# Mutating a nanobody against ribose-5-phosphate isomerase A

The target is ribose-5-phosphate isomerase A from Nitrososphaerota.

Target sequence: MSKEEAIRNMGEKVAQNIKDGQLLGLGSGSAVASFVNALGKRIQDEKLEIHGIPTSMQVEIIAKSNGIILESSSLIPQIDIVVDGADQIDADFVMIKGGGGAHFREKIIIAAANESIIVADSSKYVEIITWPVPLEVSEFSRFFVEEKIKLMNGDPVLRTLNKGYPFFTQNGNLIIDAHFGEITNPKNLEQLLLNIPGIIANGIFSTKINKFFRANSDGTVDII

Starting nanobody, numbered sequentially rather than by an antibody scheme: QVQLVESGGGLVQAGGSLRLSCAASGSTEKFKSMGWYRQAPGKQREVVATSFKSGKTKYADSVKGRFTISRDNDKNTVDLQMNNLKPEDTADYYCRAGSPEYGSYPYDYWGQGTQVTVSS

In silico complex, binder last:
Amino acid sequence: MSKEEAIRNMGEKVAQNIKDGQLLGLGSGSAVASFVNALGKRIQDEKLEIHGIPTSMQVEIIAKSNGIILESSSLIPQIDIVVDGADQIDADFVMIKGGGGAHFREKIIIAAANESIIVADSSKYVEIITWPVPLEVSEFSRFFVEEKIKLMNGDPVLRTLNKGYPFFTQNGNLIIDAHFGEITNPKNLEQLLLNIPGIIANGIFSTKINKFFRANSDGTVDII
Amino acid sequence: QVQLVESGGGLVQAGGSLRLSCAASGSTEKFKSMGWYRQAPGKQREVVATSFKSGKTKYADSVKGRFTISRDNDKNTVDLQMNNLKPEDTADYYCRAGSPEYGSYPYDYWGQGTQVTVSS
């Protein structure tokens, strides 16, 4: 059983949780895309009416092509269910997100939704978070934030594309990847980062999630 | 170009009723969603009610059981029946329409608003 097959099976299981007429919050990334593709088959076969609020152009394109009716941010307060991924999930179910740069929008839709579902394969589950913390910042705040991260014993690295071009979020902002090594108290770090002016969103997600779907390498799917 | 015009606002005593109407310059059947929002003085705009293309509706918790949203496709209107009004319902009420189903990006059309004042 391949990793891709297990993720597809997970997407199918999550898609069965969706009810006709719901408004979804749609996270970004490949696990969410698998869910959206599986939901698209249900929409076509059962003639469902599903509305969705995307967090990136990536998921916007996939959602539209799968028959999800796109809605603007004005409907965020009415989201029934959010489905999103994660880059790491620790033993206390604190997450790192923002590998795709969508964590500002993802944090908003997760906070707004009545129910939250995280989809991730088993490789994302770790004992201790080691992933760099993505920080969305403006050009104006970049150097101030870099200095603050250094004072916290972190190593701030500007995110770039293959040819050295700066990465820009859907919001027109930069990402600083803040390297802290092993993060043993991510909830505390999230709060410290929230106090730094100029950080628009940090990638630590300590909010409680209703359900975690884990795709195992043997093709089984756990619901936690 | 879609234009939305609200009407029906006014002054009403607590416990009373008002019916707001939003007239669209085109067919309301094509909009993905239509709804009502409100903004009280010094507060942020908030969603009150949404009507989806299927006819399914959603309401803010503060108005459930008191407000009813409906579409009239013959008149190209979306209405908000407001019953048992309270002073905290005092606000400018705005009509919203989501962009037609076709198109690349979701876009909202907004009306100019109508004032509702609920006196105690």

Every structure and binding outcome here comes from computation rather than experiment.

## 1. S54G

The first mutant removes the side chain of Ser54, in the binder's CDR2. This serine rests against target Glu49 and hydrogen-bonds to it through both backbone and side chain.

S54G is predicted to strengthen binding to the target, and the mutant becomes the working design. Gly54 keeps only the backbone hydrogen bond, while binder Gly103 loses its backbone bond to target Lys64. These losses do not explain the gain, though glycine's flexibility may let the loop turn with less strain.

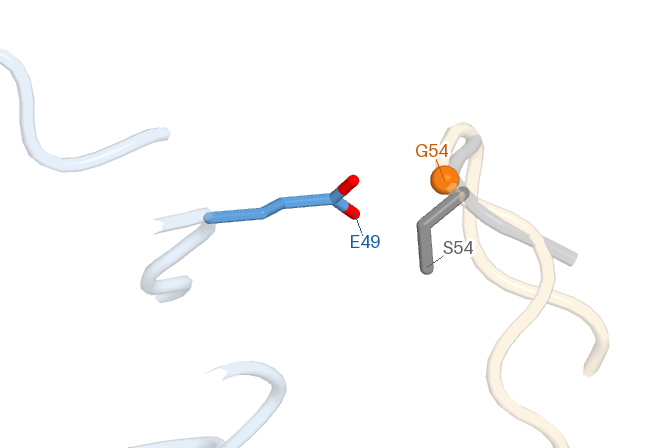
S54G beside target Glu49, with the old side chain in gray, the new residue in orange and the target in blue. Dashes in these pictures mark polar contacts in a single prediction; the description keeps to bonds found in a majority of the models.

## 2. P100G

Binder Pro100 lies in CDR3 and has no lasting contact with the target. Introduce P100G and what you get is essentially no shift in predicted binding.

Gly100 does not engage the target either, which suggests that the interface depends little on proline's rigidity here. The working design keeps Pro100.

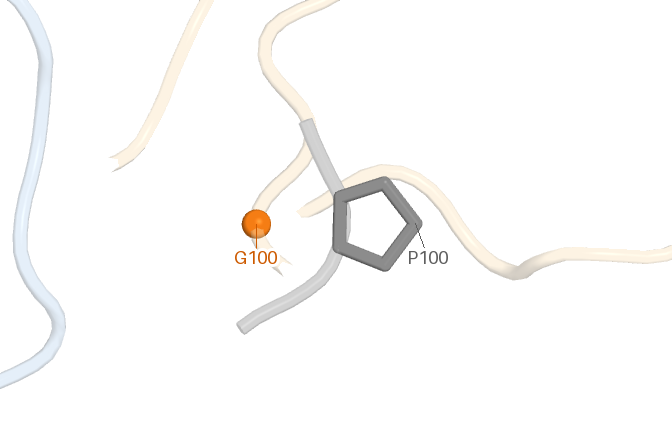
P100G, with no target residue near enough to draw.

## 3. S33V and K58H

Binder Ser33, in CDR1, hydrogen-bonds to target Glu71. Binder Lys58, in CDR2, lies against target Gln78 and forms a salt bridge with target Asp80.

There is reason to expect that S33V with K58H makes binding far weaker, and both are set aside. The mutant cannot be placed reliably on the target. Valine lacks serine's hydroxyl, and histidine is shorter than lysine and mostly uncharged, so either mutation could be responsible.

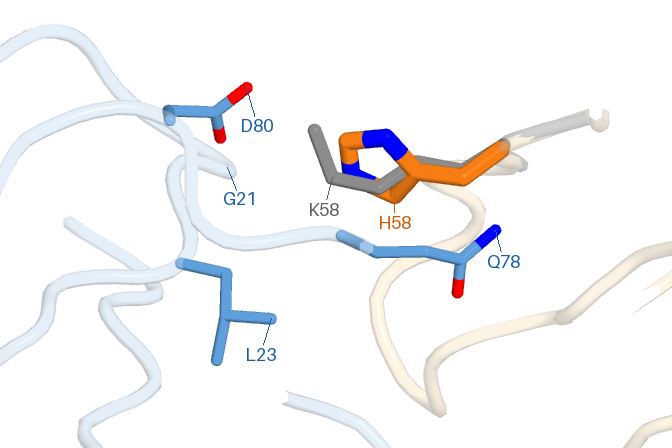
K58H laid onto the working design's pose, near target Gly21, Leu23, Gln78 and Asp80.

## 4. F52H and R96Y

Phe52, in the binder's CDR2, sits against target His51 and Leu75. Binder Arg96, in CDR3, leans on the same leucine.

Predicted binding by the F52H and R96Y mutant trails that of the working design by a wide margin, so the pair is dropped. No dependable complex emerges. A more polar ring at 52 and a bulky ring at 96 may disturb packing around target Leu75, but their effects cannot be separated.

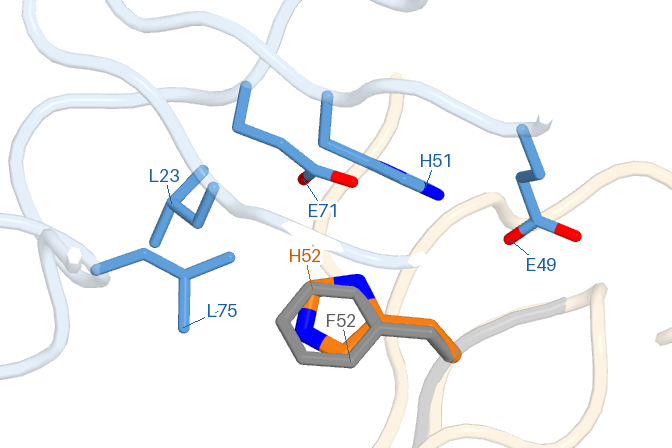
F52H superimposed on the working design's pose, with target Leu23, Glu49, His51, Glu71 and Leu75.

## 5. S33T

S33T adds a methyl group to binder Ser33 while preserving the hydroxyl that can bond to target Glu71. The computed outcome for engagement of the target is a loss, and serine stays.

Thr33 still bonds to Glu71, but neighboring binder Lys32 loses its hydrogen bond to the backbone of target Leu70. A branch so close to the main chain may nudge CDR1 out of position, which could also apply to the earlier valine.

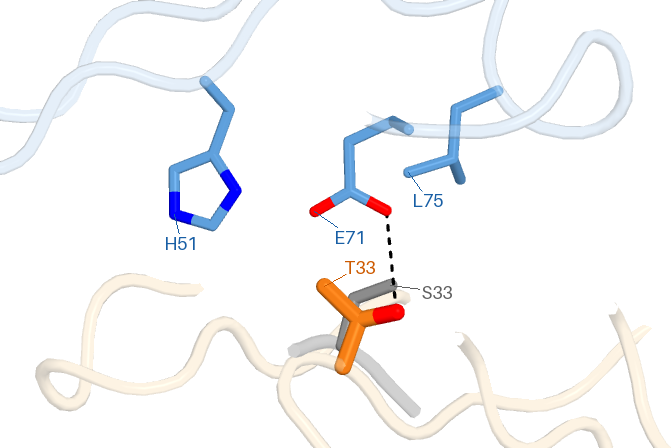
S33T with target His51, Glu71 and Leu75.

## 6. T28N

Thr28, in the binder's CDR1, makes no consistent contact with the target. Introducing T28N increases predicted affinity, and the mutation joins S54G in the working design.

Asn28 also stays out of the interface. Elsewhere, binder Lys32 gains packing against target Glu71, and binder framework residue Val47 loses contact with target Pro77. The benefit is presumably indirect, perhaps through the shape of CDR1.

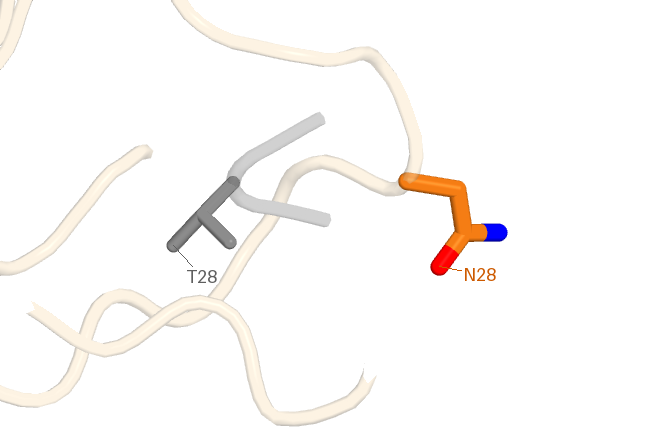
T28N with the old binder laid onto the new pose and no target residue within drawing range.

## 7. S33I and Y105P

This mutant replaces binder Ser33, the partner of target Glu71, and binder Tyr105, a CDR3 residue that only grazes target Glu60.

Together, S33I and Y105P greatly weaken predicted binding, and neither is kept. The model finds no trustworthy binding arrangement. Isoleucine is branched and cannot supply serine's hydrogen bond, while proline may distort CDR3, so the cause could lie in either loop.

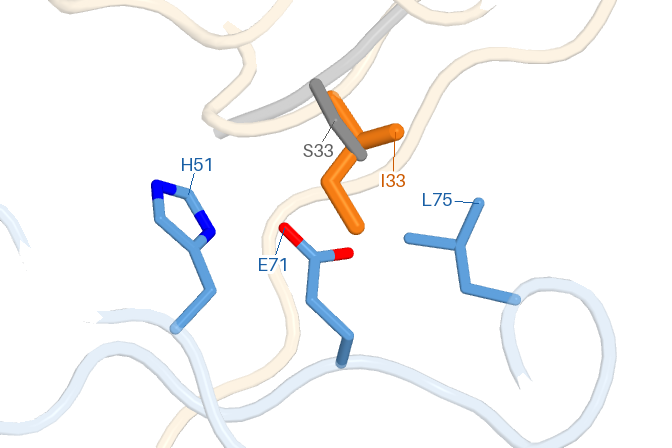
S33I placed on the working design's pose, beside target His51, Glu71 and Leu75.

## 8. K53Q

Binder Lys53, in CDR2, rests on target Ile69. Introduce K53Q and modelled binding stays about the same.

Gln53 only brushes target Glu49 and Ile69, so neither lysine's charge nor its closer packing appears essential. With nothing gained, the working design retains Lys53.

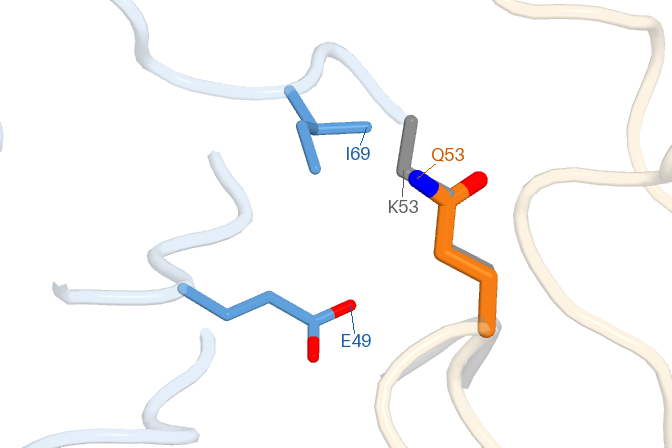
K53Q with target Glu49 and Ile69.

## 9. K53Y and E101W

Large aromatic residues replace binder Lys53, which contacts target Ile69, and binder Glu101, which forms a salt bridge from CDR3 to target Lys64.

K53Y with E101W is expected to make binding much weaker, and the working design is unchanged. The mutant's placement is too uncertain to assign contacts. Tryptophan cannot preserve the salt bridge, and either ring might crowd the interface. Tolerance of glutamine at 53 does not show that tyrosine fits there.

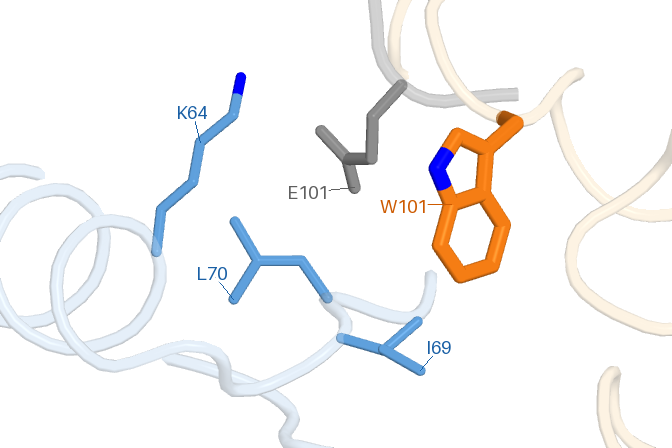
E101W with target Lys64, Ile69 and Leu70.

## 10. R96K

R96K keeps the positive charge of binder Arg96, which lies against target Leu75. Predicted binding by this mutant falls far behind that of the working design, so arginine stays.

Lys96 hydrogen-bonds to target Ser74 but gives up the leucine contact, and binder Lys32 loses its packing against target Leu70 and Glu71. Charge alone seems insufficient. Arginine's reach and flat guanidinium group probably provide a fit that lysine cannot copy.

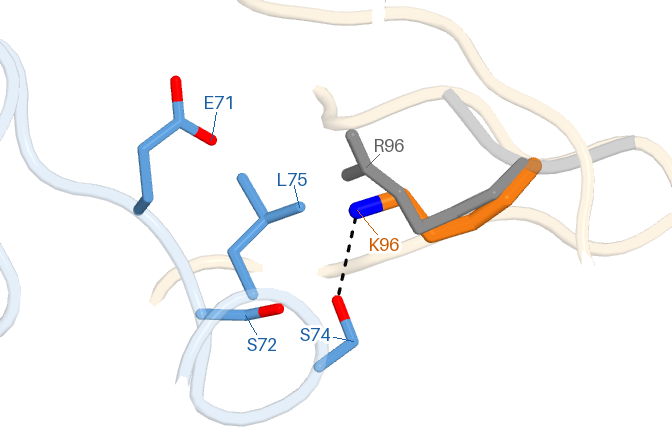
R96K with target Glu71, Ser72, Ser74 and Leu75.

## 11. D108Q

Asp108, in the binder's CDR3, hydrogen-bonds to target Ser72 and Ser74. The predicted outcome of D108Q is a large loss of engagement, and the mutation is discarded.

There is no reliable structure to inspect. A short, charged carboxylate is a good acceptor for serine hydroxyls, and the longer, neutral glutamine likely fails to reproduce that arrangement.

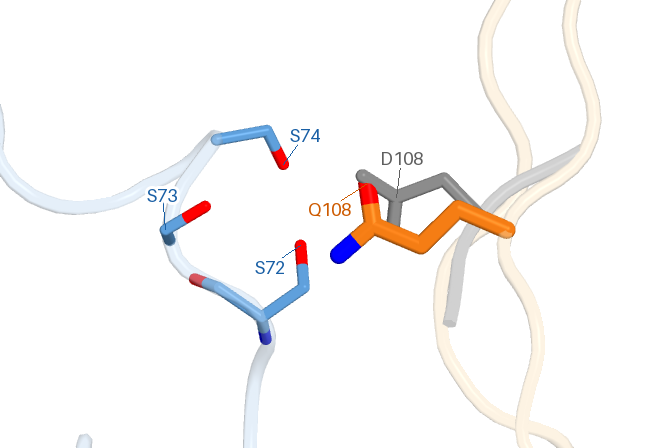
D108Q overlaid on the working design's pose, with target Ser72, Ser73 and Ser74.

## 12. Y102E and Y105D

Two tyrosines in the binder's CDR3 become acidic. Tyr102 has no persistent target contact, and Tyr105 lightly touches target Glu60.

Introducing Y102E and Y105D raises computed affinity, and both enter the working design. The contacts do not account for this. Glu102 finds no steady partner, Asp105 sits near the like charge of target Glu60, and binder Lys32 loses packing against target Leu70. Neither mutation is tested alone, so the gain belongs to the pair.

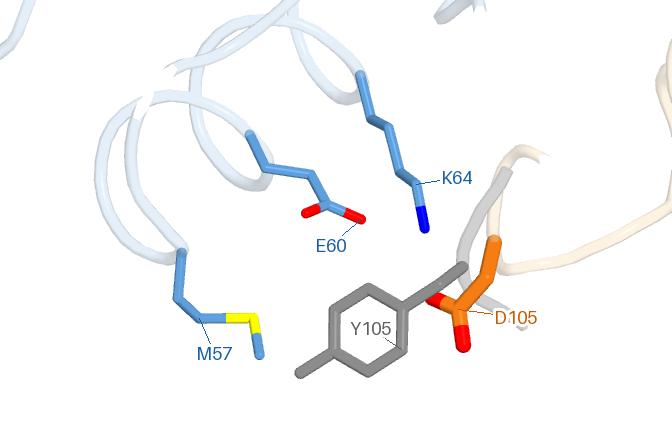
Y105D with target Met57, Glu60 and Lys64.

## 13. S33I and K56F

Isoleucine again replaces binder Ser33, which bonds to target Glu71. Phenylalanine replaces binder Lys56, a CDR2 residue lying along target Asp20 and Gly21.

S33I with K56F sharply weakens modelled binding and is not carried forward. No convincing bound arrangement is found. The result fits the apparent preference for serine at 33, although a hydrophobic ring may also be a poor match for the acidic target loop.

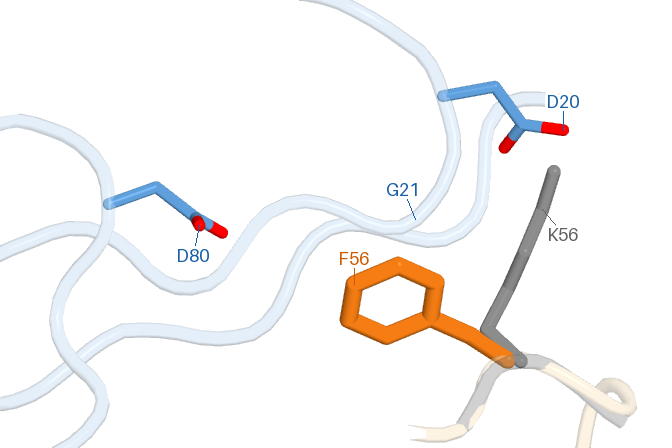
K56F laid onto the working design's pose, near target Asp20, Gly21 and Asp80.

## 14. F52Y

In the working design, binder Phe52 presses against target His51. Add a hydroxyl with F52Y and what you get is a steep decline in predicted binding, so phenylalanine remains.

Tyr52 contacts target Glu49 as well as His51. Binder Lys56 gains a salt bridge to target Asp20, binder Glu102 meets target Lys64, and the backbone of binder Ser104 bonds to target Glu60. Binder Asp105 also loses its close approach to that glutamate. These changes look favorable and leave the decline unexplained. One possibility is that the hydroxyl is costly to bury.

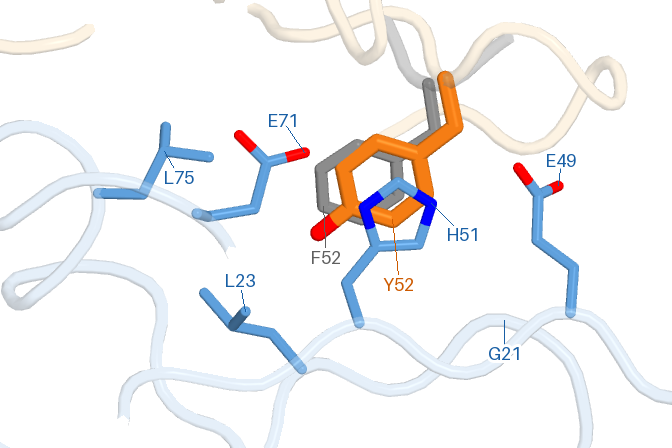
F52Y with target Gly21, Leu23, Glu49, His51, Glu71 and Leu75.

## The final design

The best design in the series is mutant 12, which carries T28N, S54G, Y102E and Y105D. It is predicted to bind far better than the starting nanobody, and its interface is modelled with confidence.

Final sequence: QVQLVESGGGLVQAGGSLRLSCAASGSNEKFKSMGWYRQAPGKQREVVATSFKGGKTKYADSVKGRFTISRDNDKNTVDLQMNNLKPEDTADYYCRAGSPEEGSDPYDYWGQGTQVTVSS

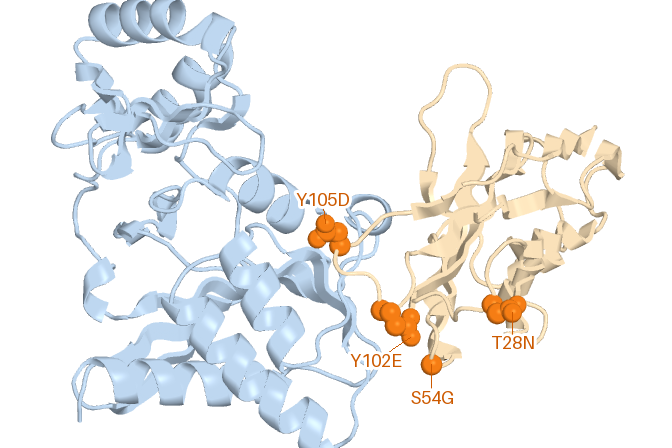
The final complex, with the target in pale blue, the binder in pale orange and the side chains that differ from the start as orange spheres.

## What this target wants from a binder

The predictions favor a binder that covers the target from Ile69 to Asp80 with closely fitted side chains. Single mutations give the clearest guidance on the binder: a small, unbranched serine at 33 for target Glu71, a nonpolar phenylalanine at 52 for His51, arginine at 96 for Leu75, and aspartate at 108 for Ser72 and Ser74. Glycine is favored over serine at binder position 54, where the backbone alone can bond to target Glu49.

Binder Lys32, Tyr37, Val47, Thr50 and Pro106 also line the modelled interface, but their alternatives are untested. Binder Lys56, Lys58 and Glu101 change only within unfavorable pairs, so keeping them is a precaution. Other predicted gains come from the binder's periphery, through Asn28 and the pairing of Glu102 with Asp105.

The predictions argue against branching at 33, a ring hydroxyl at 52, lysine at 96 and glutamine at 108. At these binder positions even a conservative mutation lowers predicted binding, and additional contacts do not guarantee a better design.